The target was the C-terminal domain of human glutathione S-transferase P: DQQEAALVDMVNDGVEDLRCKYISLIYTNYEAGKDDYVKALPGQLKPFETLLSQNQGGKTFIVGDQISFADYNLLDLLLIHEVLAPGCLDAFPLLSAYVGRLSARPKLKAFLASPEYVNLPI

The starting binder was an antibody Fv with a heavy chain (HC) and a light chain (LC): VH: QVQLVQSGAEVKKPGASVKVSCKAFGYTFTYHAIHWVRQAPGQGLEWVGWIRPKYGLTNYAQKFQGRVTMTRDTSISTAYMELSRLRSDDTAVYYCARQNPGPPLLFELDYWGQGTMVTVSS VL: DIQMTQSPSSVSASVGDRVTIACRASQSIYKFLNWYQQRPGKAPQLLIYAASNLQSGVPSRFSGSGSGTDFTLTINSLQPEDFATYYCQQGVYGTVTFGGGTKLEIK

Numbering is sequential along each chain, and residues without an HC or LC label belong to the target. All structures and binding effects were computed rather than measured, and may be mistaken.

The site spanned several helices and adjoining loops. CDR-H3 lay against Tyr22, Ile26, Tyr30, Ile80, Val83, Pro86 and Ile122, while CDR-H2 covered Leu79, Glu82 and the helix bearing Val99 and Ser103. CDR-H1 reached Pro86, Gly87 and Asp90, and the light chain met Ile26, Tyr27 and Val118.

The first trial changed HC Ala33 to Asn, and with this mutation included the binder was predicted to outbind the starting design. Neither residue at this CDR-H1 position made a steady contact with the target, so the contacts did not explain the gain. The mutation was carried forward.

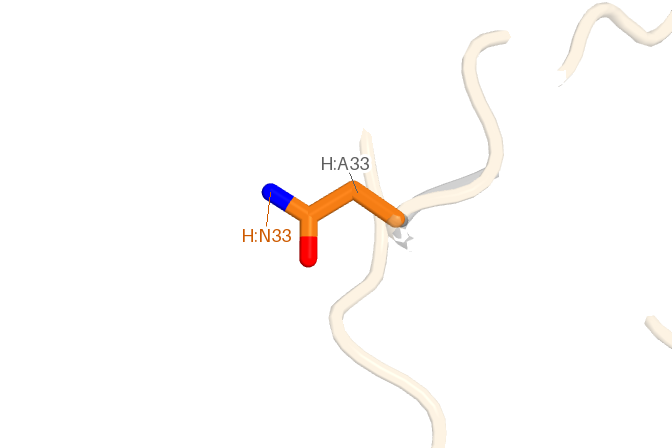
HC Ala33 to Asn, with the old side chain gray and the new one orange; target residues, blue in close-ups, were too distant to be drawn here. Dashes in these pictures mark polar contacts in a single prediction; the text follows the consensus of the predictions, so the two can differ.

In the second trial, HC Gly102 to Tyr likely disfavored complex formation, and by a wide margin. The glycine, in CDR-H3, had formed a main-chain hydrogen bond with the backbone of Val83, whereas the variant could not be placed reliably on the target. Such a close approach may have required the small size or backbone freedom of glycine, which was retained.

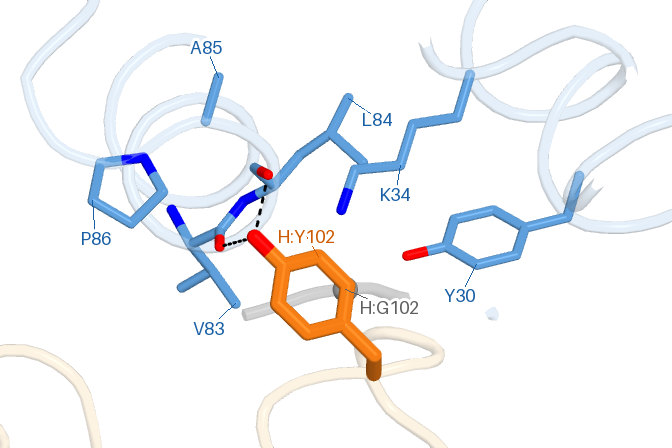
HC Gly102 to Tyr, with target Tyr30, Lys34, Val83 and Pro86.

The third trial set HC Leu105 to Pro against the best design so far: slightly stronger, by prediction. The leucine had rested on Ile122, and the proline touched both Ile122 and Ile26. LC Tyr93 gained a contact with Pro121, while LC Tyr30 lost its hydrogen bond to the Tyr27 backbone. Proline may have stiffened CDR-H3 while still offering a nonpolar surface to the isoleucines. It was kept.

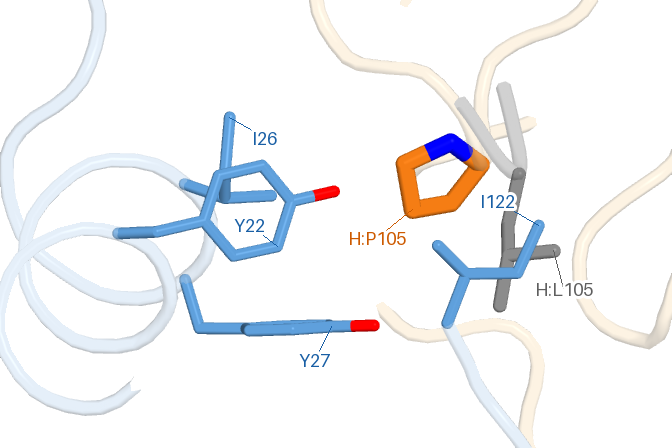
HC Leu105 to Pro, with target Tyr22, Ile26, Tyr27 and Ile122.

LC Tyr93 to Gly was assessed next, and the computed verdict was inconsequential. This CDR-L3 ring had leaned on Pro121, whereas glycine only grazed Val118 and Asn119. CDR-H3 lost some packing on Ile26 and Ile122, but LC Tyr30 regained its hydrogen bond, which perhaps compensated. The tyrosine stayed.

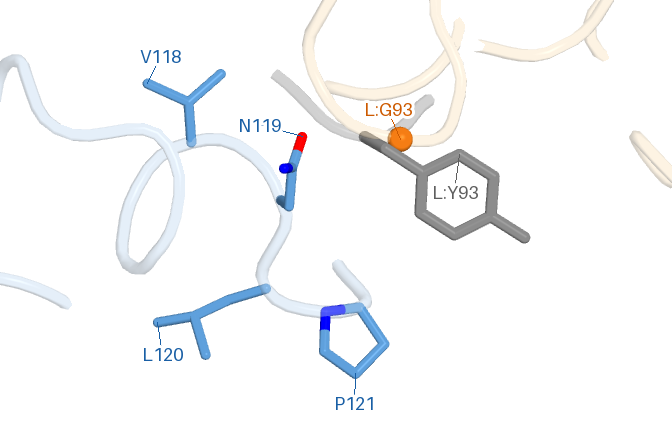
LC Tyr93 to Gly, with target Val118 through Pro121.

Modelled in complex with the target, a variant combining HC Gly102 to Tyr with HC Pro105 to Phe was seemingly a far weaker binder. No dependable pose emerged to show what became of the bond to Val83 or the packing on Ile26 and Ile122. The tyrosine had been very costly alone, so the phenylalanine could not be judged. Neither was adopted.

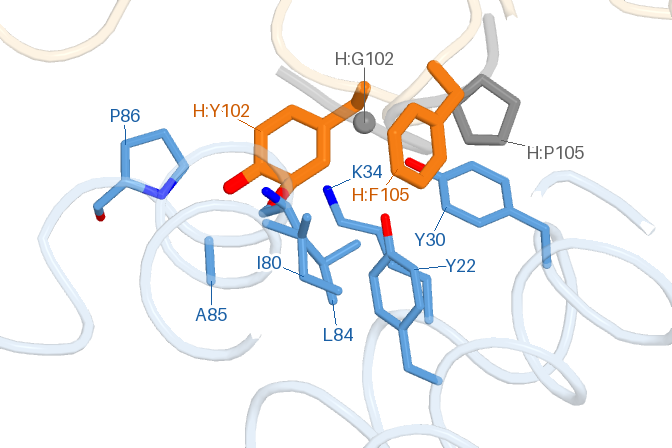
HC Gly102 to Tyr and HC Pro105 to Phe, with target Tyr22, Tyr30, Ile80 and Leu84.

With HC Leu57 to Ile in place, the binder was expected to track the best design so far closely. The CDR-H2 leucine had touched Leu79, Ser103 and Leu112, and its isomer kept only Ser103. Among other shifts, HC Lys54 gained a salt bridge to Asp90, and HC Tyr55 exchanged contact with Leu79 for Ser96. Gains and losses apparently balanced, and leucine remained.

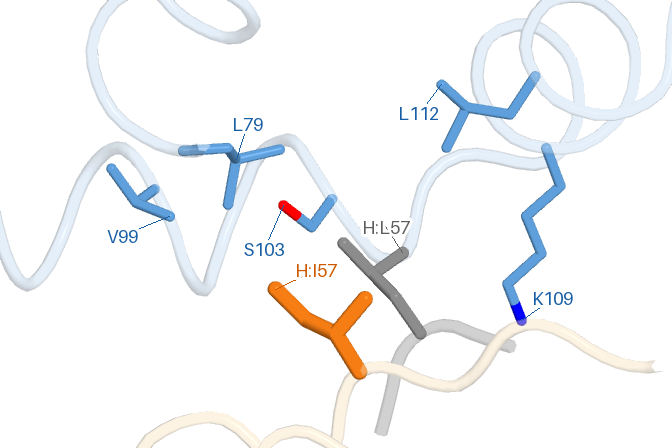
HC Leu57 to Ile, with target Leu79, Ser103 and Leu112.

In the seventh trial, HC Arg52 to Tyr was predicted to disfavor complex formation severely. The CDR-H2 arginine had lain against Leu79 and hydrogen-bonded to its backbone, while tyrosine merely brushed Glu82. HC Tyr55 also lost its packing on Glu82, and HC Leu57 on Ser103. A rigid, neutral ring probably could not replace a long, flexible donor reaching for a backbone carbonyl. Arginine was retained.

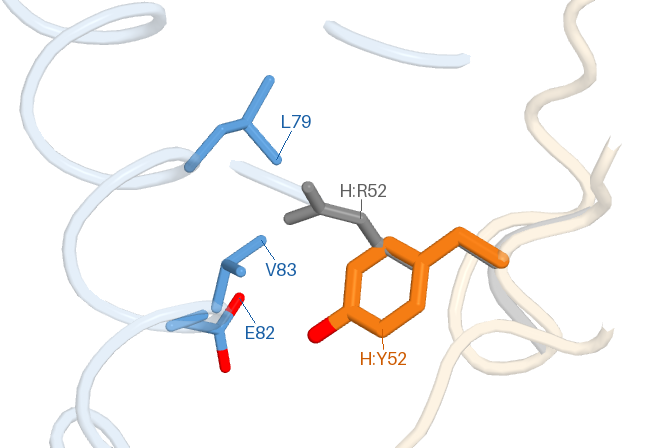
HC Arg52 to Tyr, with target Leu79, Glu82 and Val83.

LC Tyr93 to Ser, compared with the best design so far, came out equivalent in predicted binding. Serine gave up Pro121 for glancing contacts with Val118, Asn119 and Leu120. HC Pro104 and HC Pro105 lost Ile122, and the LC Tyr30 hydrogen bond returned. As with glycine, the ring seemed dispensable, but the mutation was not taken up.

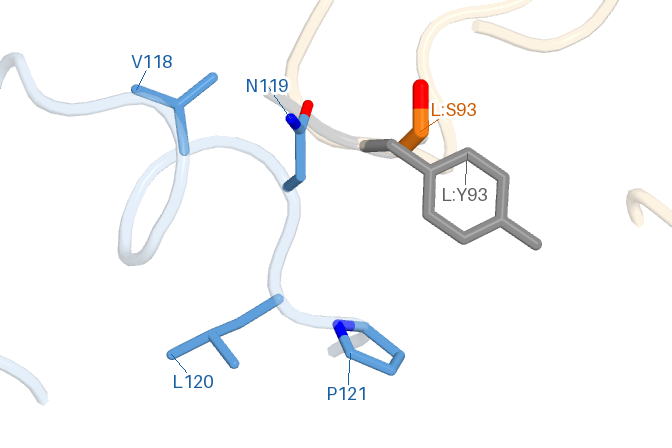
LC Tyr93 to Ser, with target Val118 through Pro121.

The ninth trial paired HC Gly102 to Asp with LC Gly94 to Ile, and the computed verdict was highly detrimental. The HC glycine had bonded to Val83, and the LC glycine had only skimmed Val118; the variant had no trustworthy pose. Crowding beside Val83 would fit the earlier tyrosine result, although this trial did not separate the two mutations. Both were discarded.

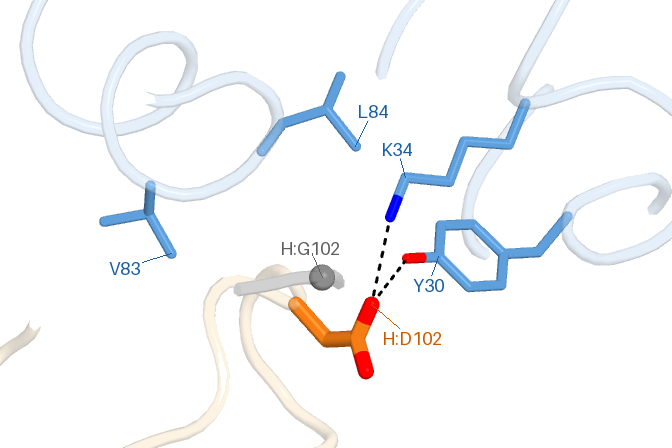
HC Gly102 to Asp, with target Tyr30, Lys34, Val83 and Leu84.

The HC Tyr55 to His variant, modelled on the target, appeared to be a much weaker binder. The CDR-H2 tyrosine had spread across Leu79, Glu82, Val99, Gly100 and Ser103 while hydrogen-bonding to Glu82. Histidine preserved a bond to Glu82 but packed only against Val99 and Ser103. Even a new salt bridge from HC Arg52 to Glu82 did not compensate, suggesting that the broad packing of the larger ring mattered. Tyrosine stayed.

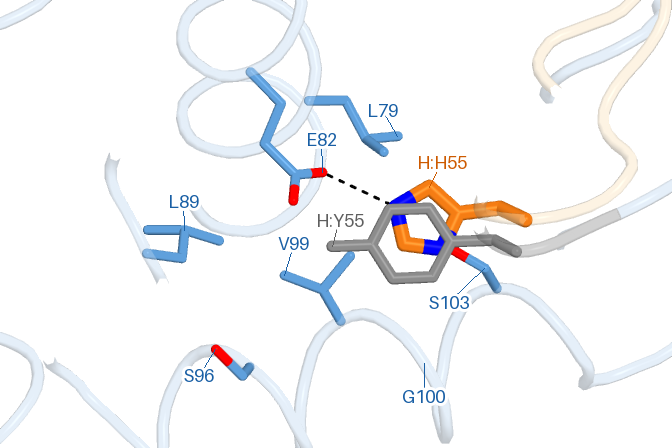
HC Tyr55 to His, with target Leu79, Glu82, Val99, Gly100 and Ser103.

As long as it carried both HC Gly102 to Ile and LC Phe32 to Tyr, the binder was predicted to fall far short of the best design so far. The glycine had bonded to Val83, and the CDR-L1 phenylalanine had covered Ile26 and Tyr27. The new arrangement was too uncertain to interpret. Loss of the glycine was again the likely cause, leaving the effect of the added hydroxyl unknown. Neither mutation was kept.

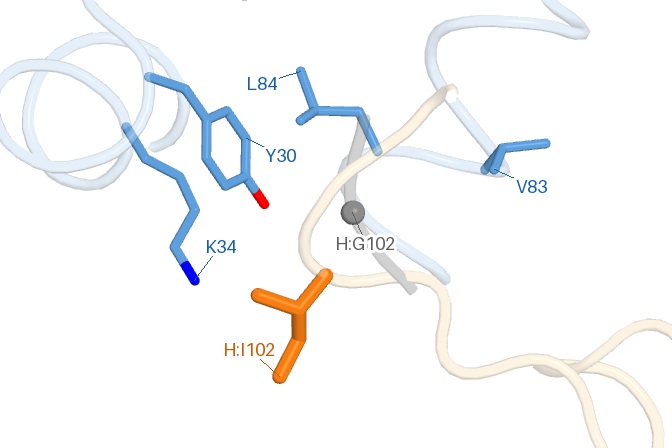
HC Gly102 to Ile, with target Tyr30, Lys34, Val83 and Leu84.

In the twelfth trial, LC Tyr93 to Ile likely left complex formation unaffected. Isoleucine lost Pro121 and scarcely met Val118 and Asn119. CDR-H3 again shed packing on Ile26 and Ile122 as LC Tyr30 recovered its hydrogen bond, and HC Leu57 reached Lys109. The position thus appeared to tolerate very different side chains, and it was left unchanged.

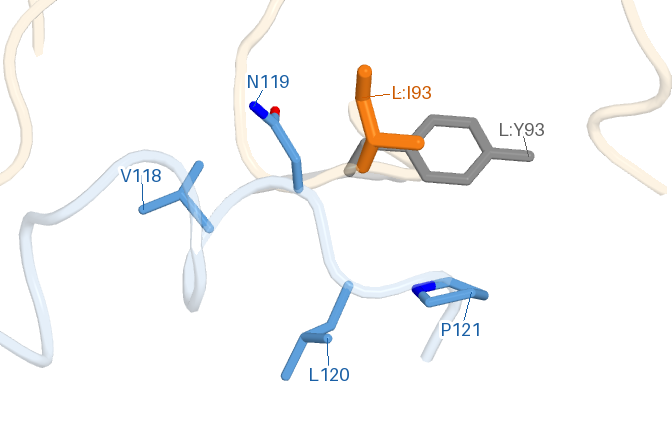
LC Tyr93 to Ile, with target Val118 through Pro121.

The thirteenth trial set LC Tyr30 to Arg against the best design so far: weaker, by prediction. Both CDR-L1 residues lay against Tyr27, and CDR-L3 even gained contacts with Val118 and Asn119, so the contacts alone did not explain the decline. An aromatic ring may simply have matched Tyr27 better than a flexible, charged chain did. The mutation was dropped.

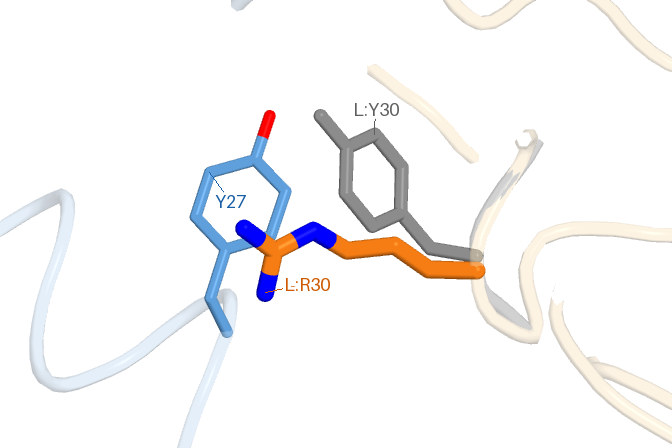
LC Tyr30 to Arg, with target Tyr27.

When HC Pro101 to Met was assessed, the computed verdict was strongly detrimental. Proline had sat against Pro86, whereas methionine turned to Val83. Farther along CDR-H3, HC Pro103 left Ile26 and gained contacts with target Tyr30 and Lys34, and HC Pro104 lost Tyr22 and Val83. The proline had probably held the loop in a shape that fitted this nonpolar surface, and it was retained.

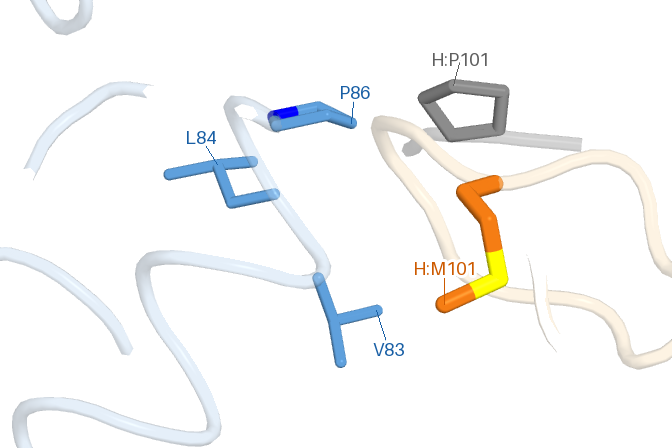
HC Pro101 to Met, with target Val83, Leu84 and Pro86.

A variant joining HC His32 to Tyr with HC Phe107 to Ile was, in the modelled complex, seemingly a stronger binder. Neither the old nor the new CDR-H1 residue touched the target steadily, and the CDR-H3 isoleucine gave up the phenylalanine's contact with Ile122. However, LC Val92 gained a main-chain hydrogen bond with the Ile122 backbone, and HC Pro104 reached Ile26. Removing bulk may have let Ile122 settle against CDR-L3, but neither mutation could be credited alone. Both were carried forward.

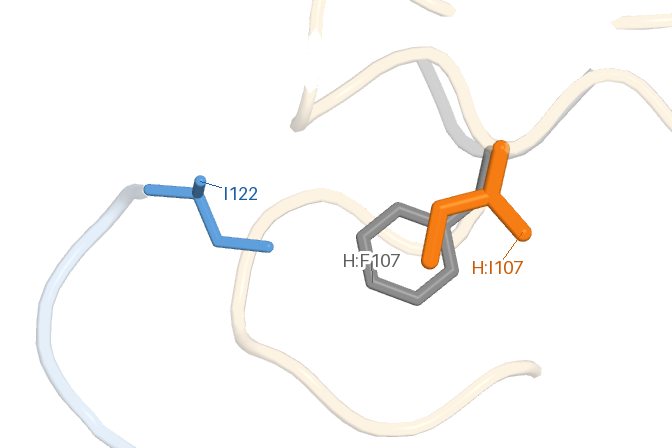
HC Phe107 to Ile, with target Ile122.

With LC Tyr30 to Leu included, the binder was expected to underperform the best design so far. Leucine still touched Tyr27, but the bond from LC Val92 to Ile122 disappeared, along with some CDR-H3 packing. New contacts from HC Leu57 to Leu108 and from LC Tyr93 to Ile122 did not make up for this. Together with the arginine result, the decline suggested a preference for an aromatic partner at Tyr27. Tyrosine remained.

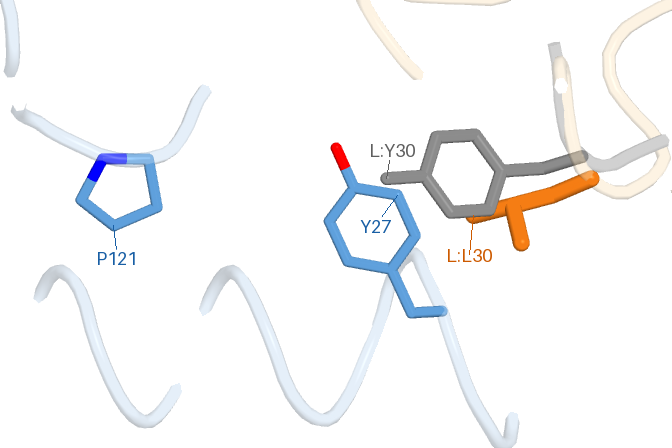
LC Tyr30 to Leu, with target Tyr27 and Pro121.

In the seventeenth trial, HC Pro103 to Asn together with LC Tyr93 to Gly likely disfavored complex formation. The proline had contacted target Ile26 and Tyr30. Asparagine kept the latter and hydrogen-bonded to it through its own backbone, but lost Ile26, while HC Pro104 lost Ile26 and Ile80. The LC glycine gave up Leu120 and Pro121. Since that mutation had been neutral in an earlier design, the lost proline was the likelier cause. Neither was adopted.

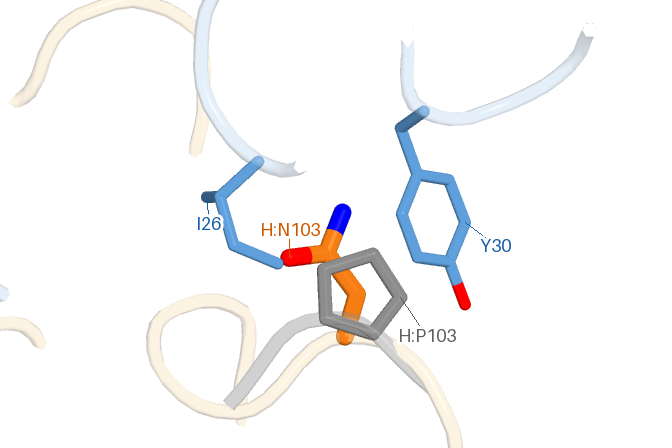
HC Pro103 to Asn, with target Ile26 and Tyr30.

HC Tyr31 to Asn with LC Tyr93 to Gly, compared with the best design so far, was equivalent in predicted binding. The CDR-H1 asparagine kept Pro86 but lost Gly87 and the hydrogen bond to Asp90, and the glycine traded Leu120 and Pro121 for a faint touch on Val118. LC Val92 lost its bond to Ile122 as LC Tyr30 regained its bond to Tyr27. Both replaced rings seemed dispensable, but with nothing gained the pair was set aside.

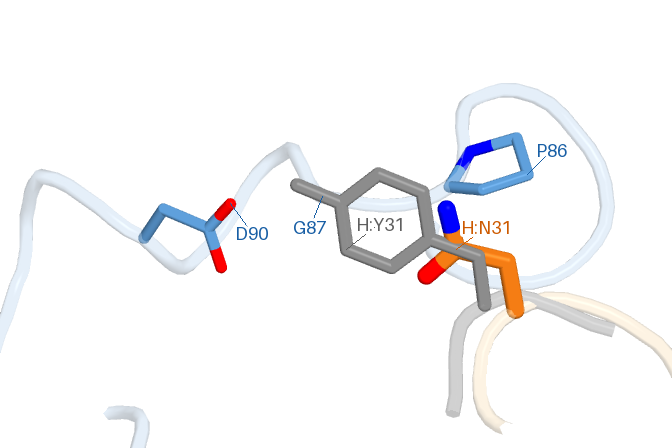
HC Tyr31 to Asn, with target Pro86, Gly87 and Asp90.

The best design overall carried HC His32 to Tyr, HC Ala33 to Asn, HC Leu105 to Pro and HC Phe107 to Ile. It was predicted to bind far better than the starting design, and its interface was modelled with confidence. Its sequence was: VH: QVQLVQSGAEVKKPGASVKVSCKAFGYTFTYYNIHWVRQAPGQGLEWVGWIRPKYGLTNYAQKFQGRVTMTRDTSISTAYMELSRLRSDDTAVYYCARQNPGPPPLIELDYWGQGTMVTVSS VL: DIQMTQSPSSVSASVGDRVTIACRASQSIYKFLNWYQQRPGKAPQLLIYAASNLQSGVPSRFSGSGSGTDFTLTINSLQPEDFATYYCQQGVYGTVTFGGGTKLEIK

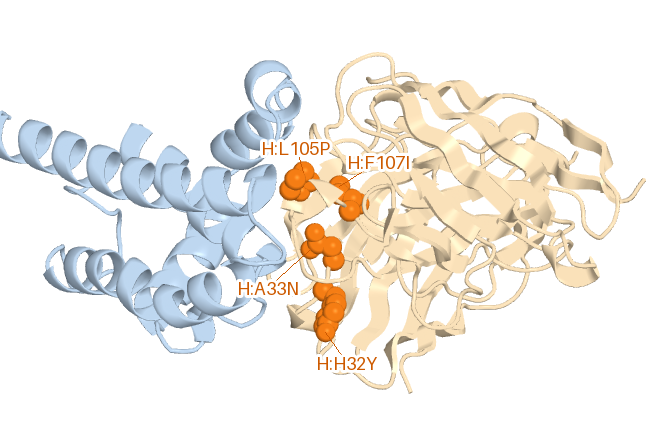
The whole final complex, with the target pale blue, the binder pale orange and the side chains that differ from the start as orange spheres.

Against this target, the predictions favored a proline-rich CDR-H3 on the largely nonpolar surface formed by Tyr22, Ile26, Ile80, Val83, Pro86 and Ile122. That meant prolines at HC positions 101, 103 and 105, alongside the untested HC Pro104, and glycine at HC position 102 for the backbone bond to Val83. Around Leu79 and Glu82 they favored the long hydrogen-bond donor of HC Arg52 and the broad ring of HC Tyr55, and beside Tyr27 the aromatic LC Tyr30. They also favored HC Asn33 and the pairing of HC Tyr32 with HC Ile107, although none of these touched the target steadily.

LC position 93 accepted varied side chains, HC position 57 accepted isoleucine, and HC position 31 appeared to accept asparagine. The changes to avoid, by these predictions, were adding a side chain at HC Gly102, replacing HC Arg52, HC Pro101 or probably HC Pro103, shrinking the ring of HC Tyr55 and removing that of LC Tyr30. Where close packing was lost at these positions, new polar contacts did not restore the predicted binding.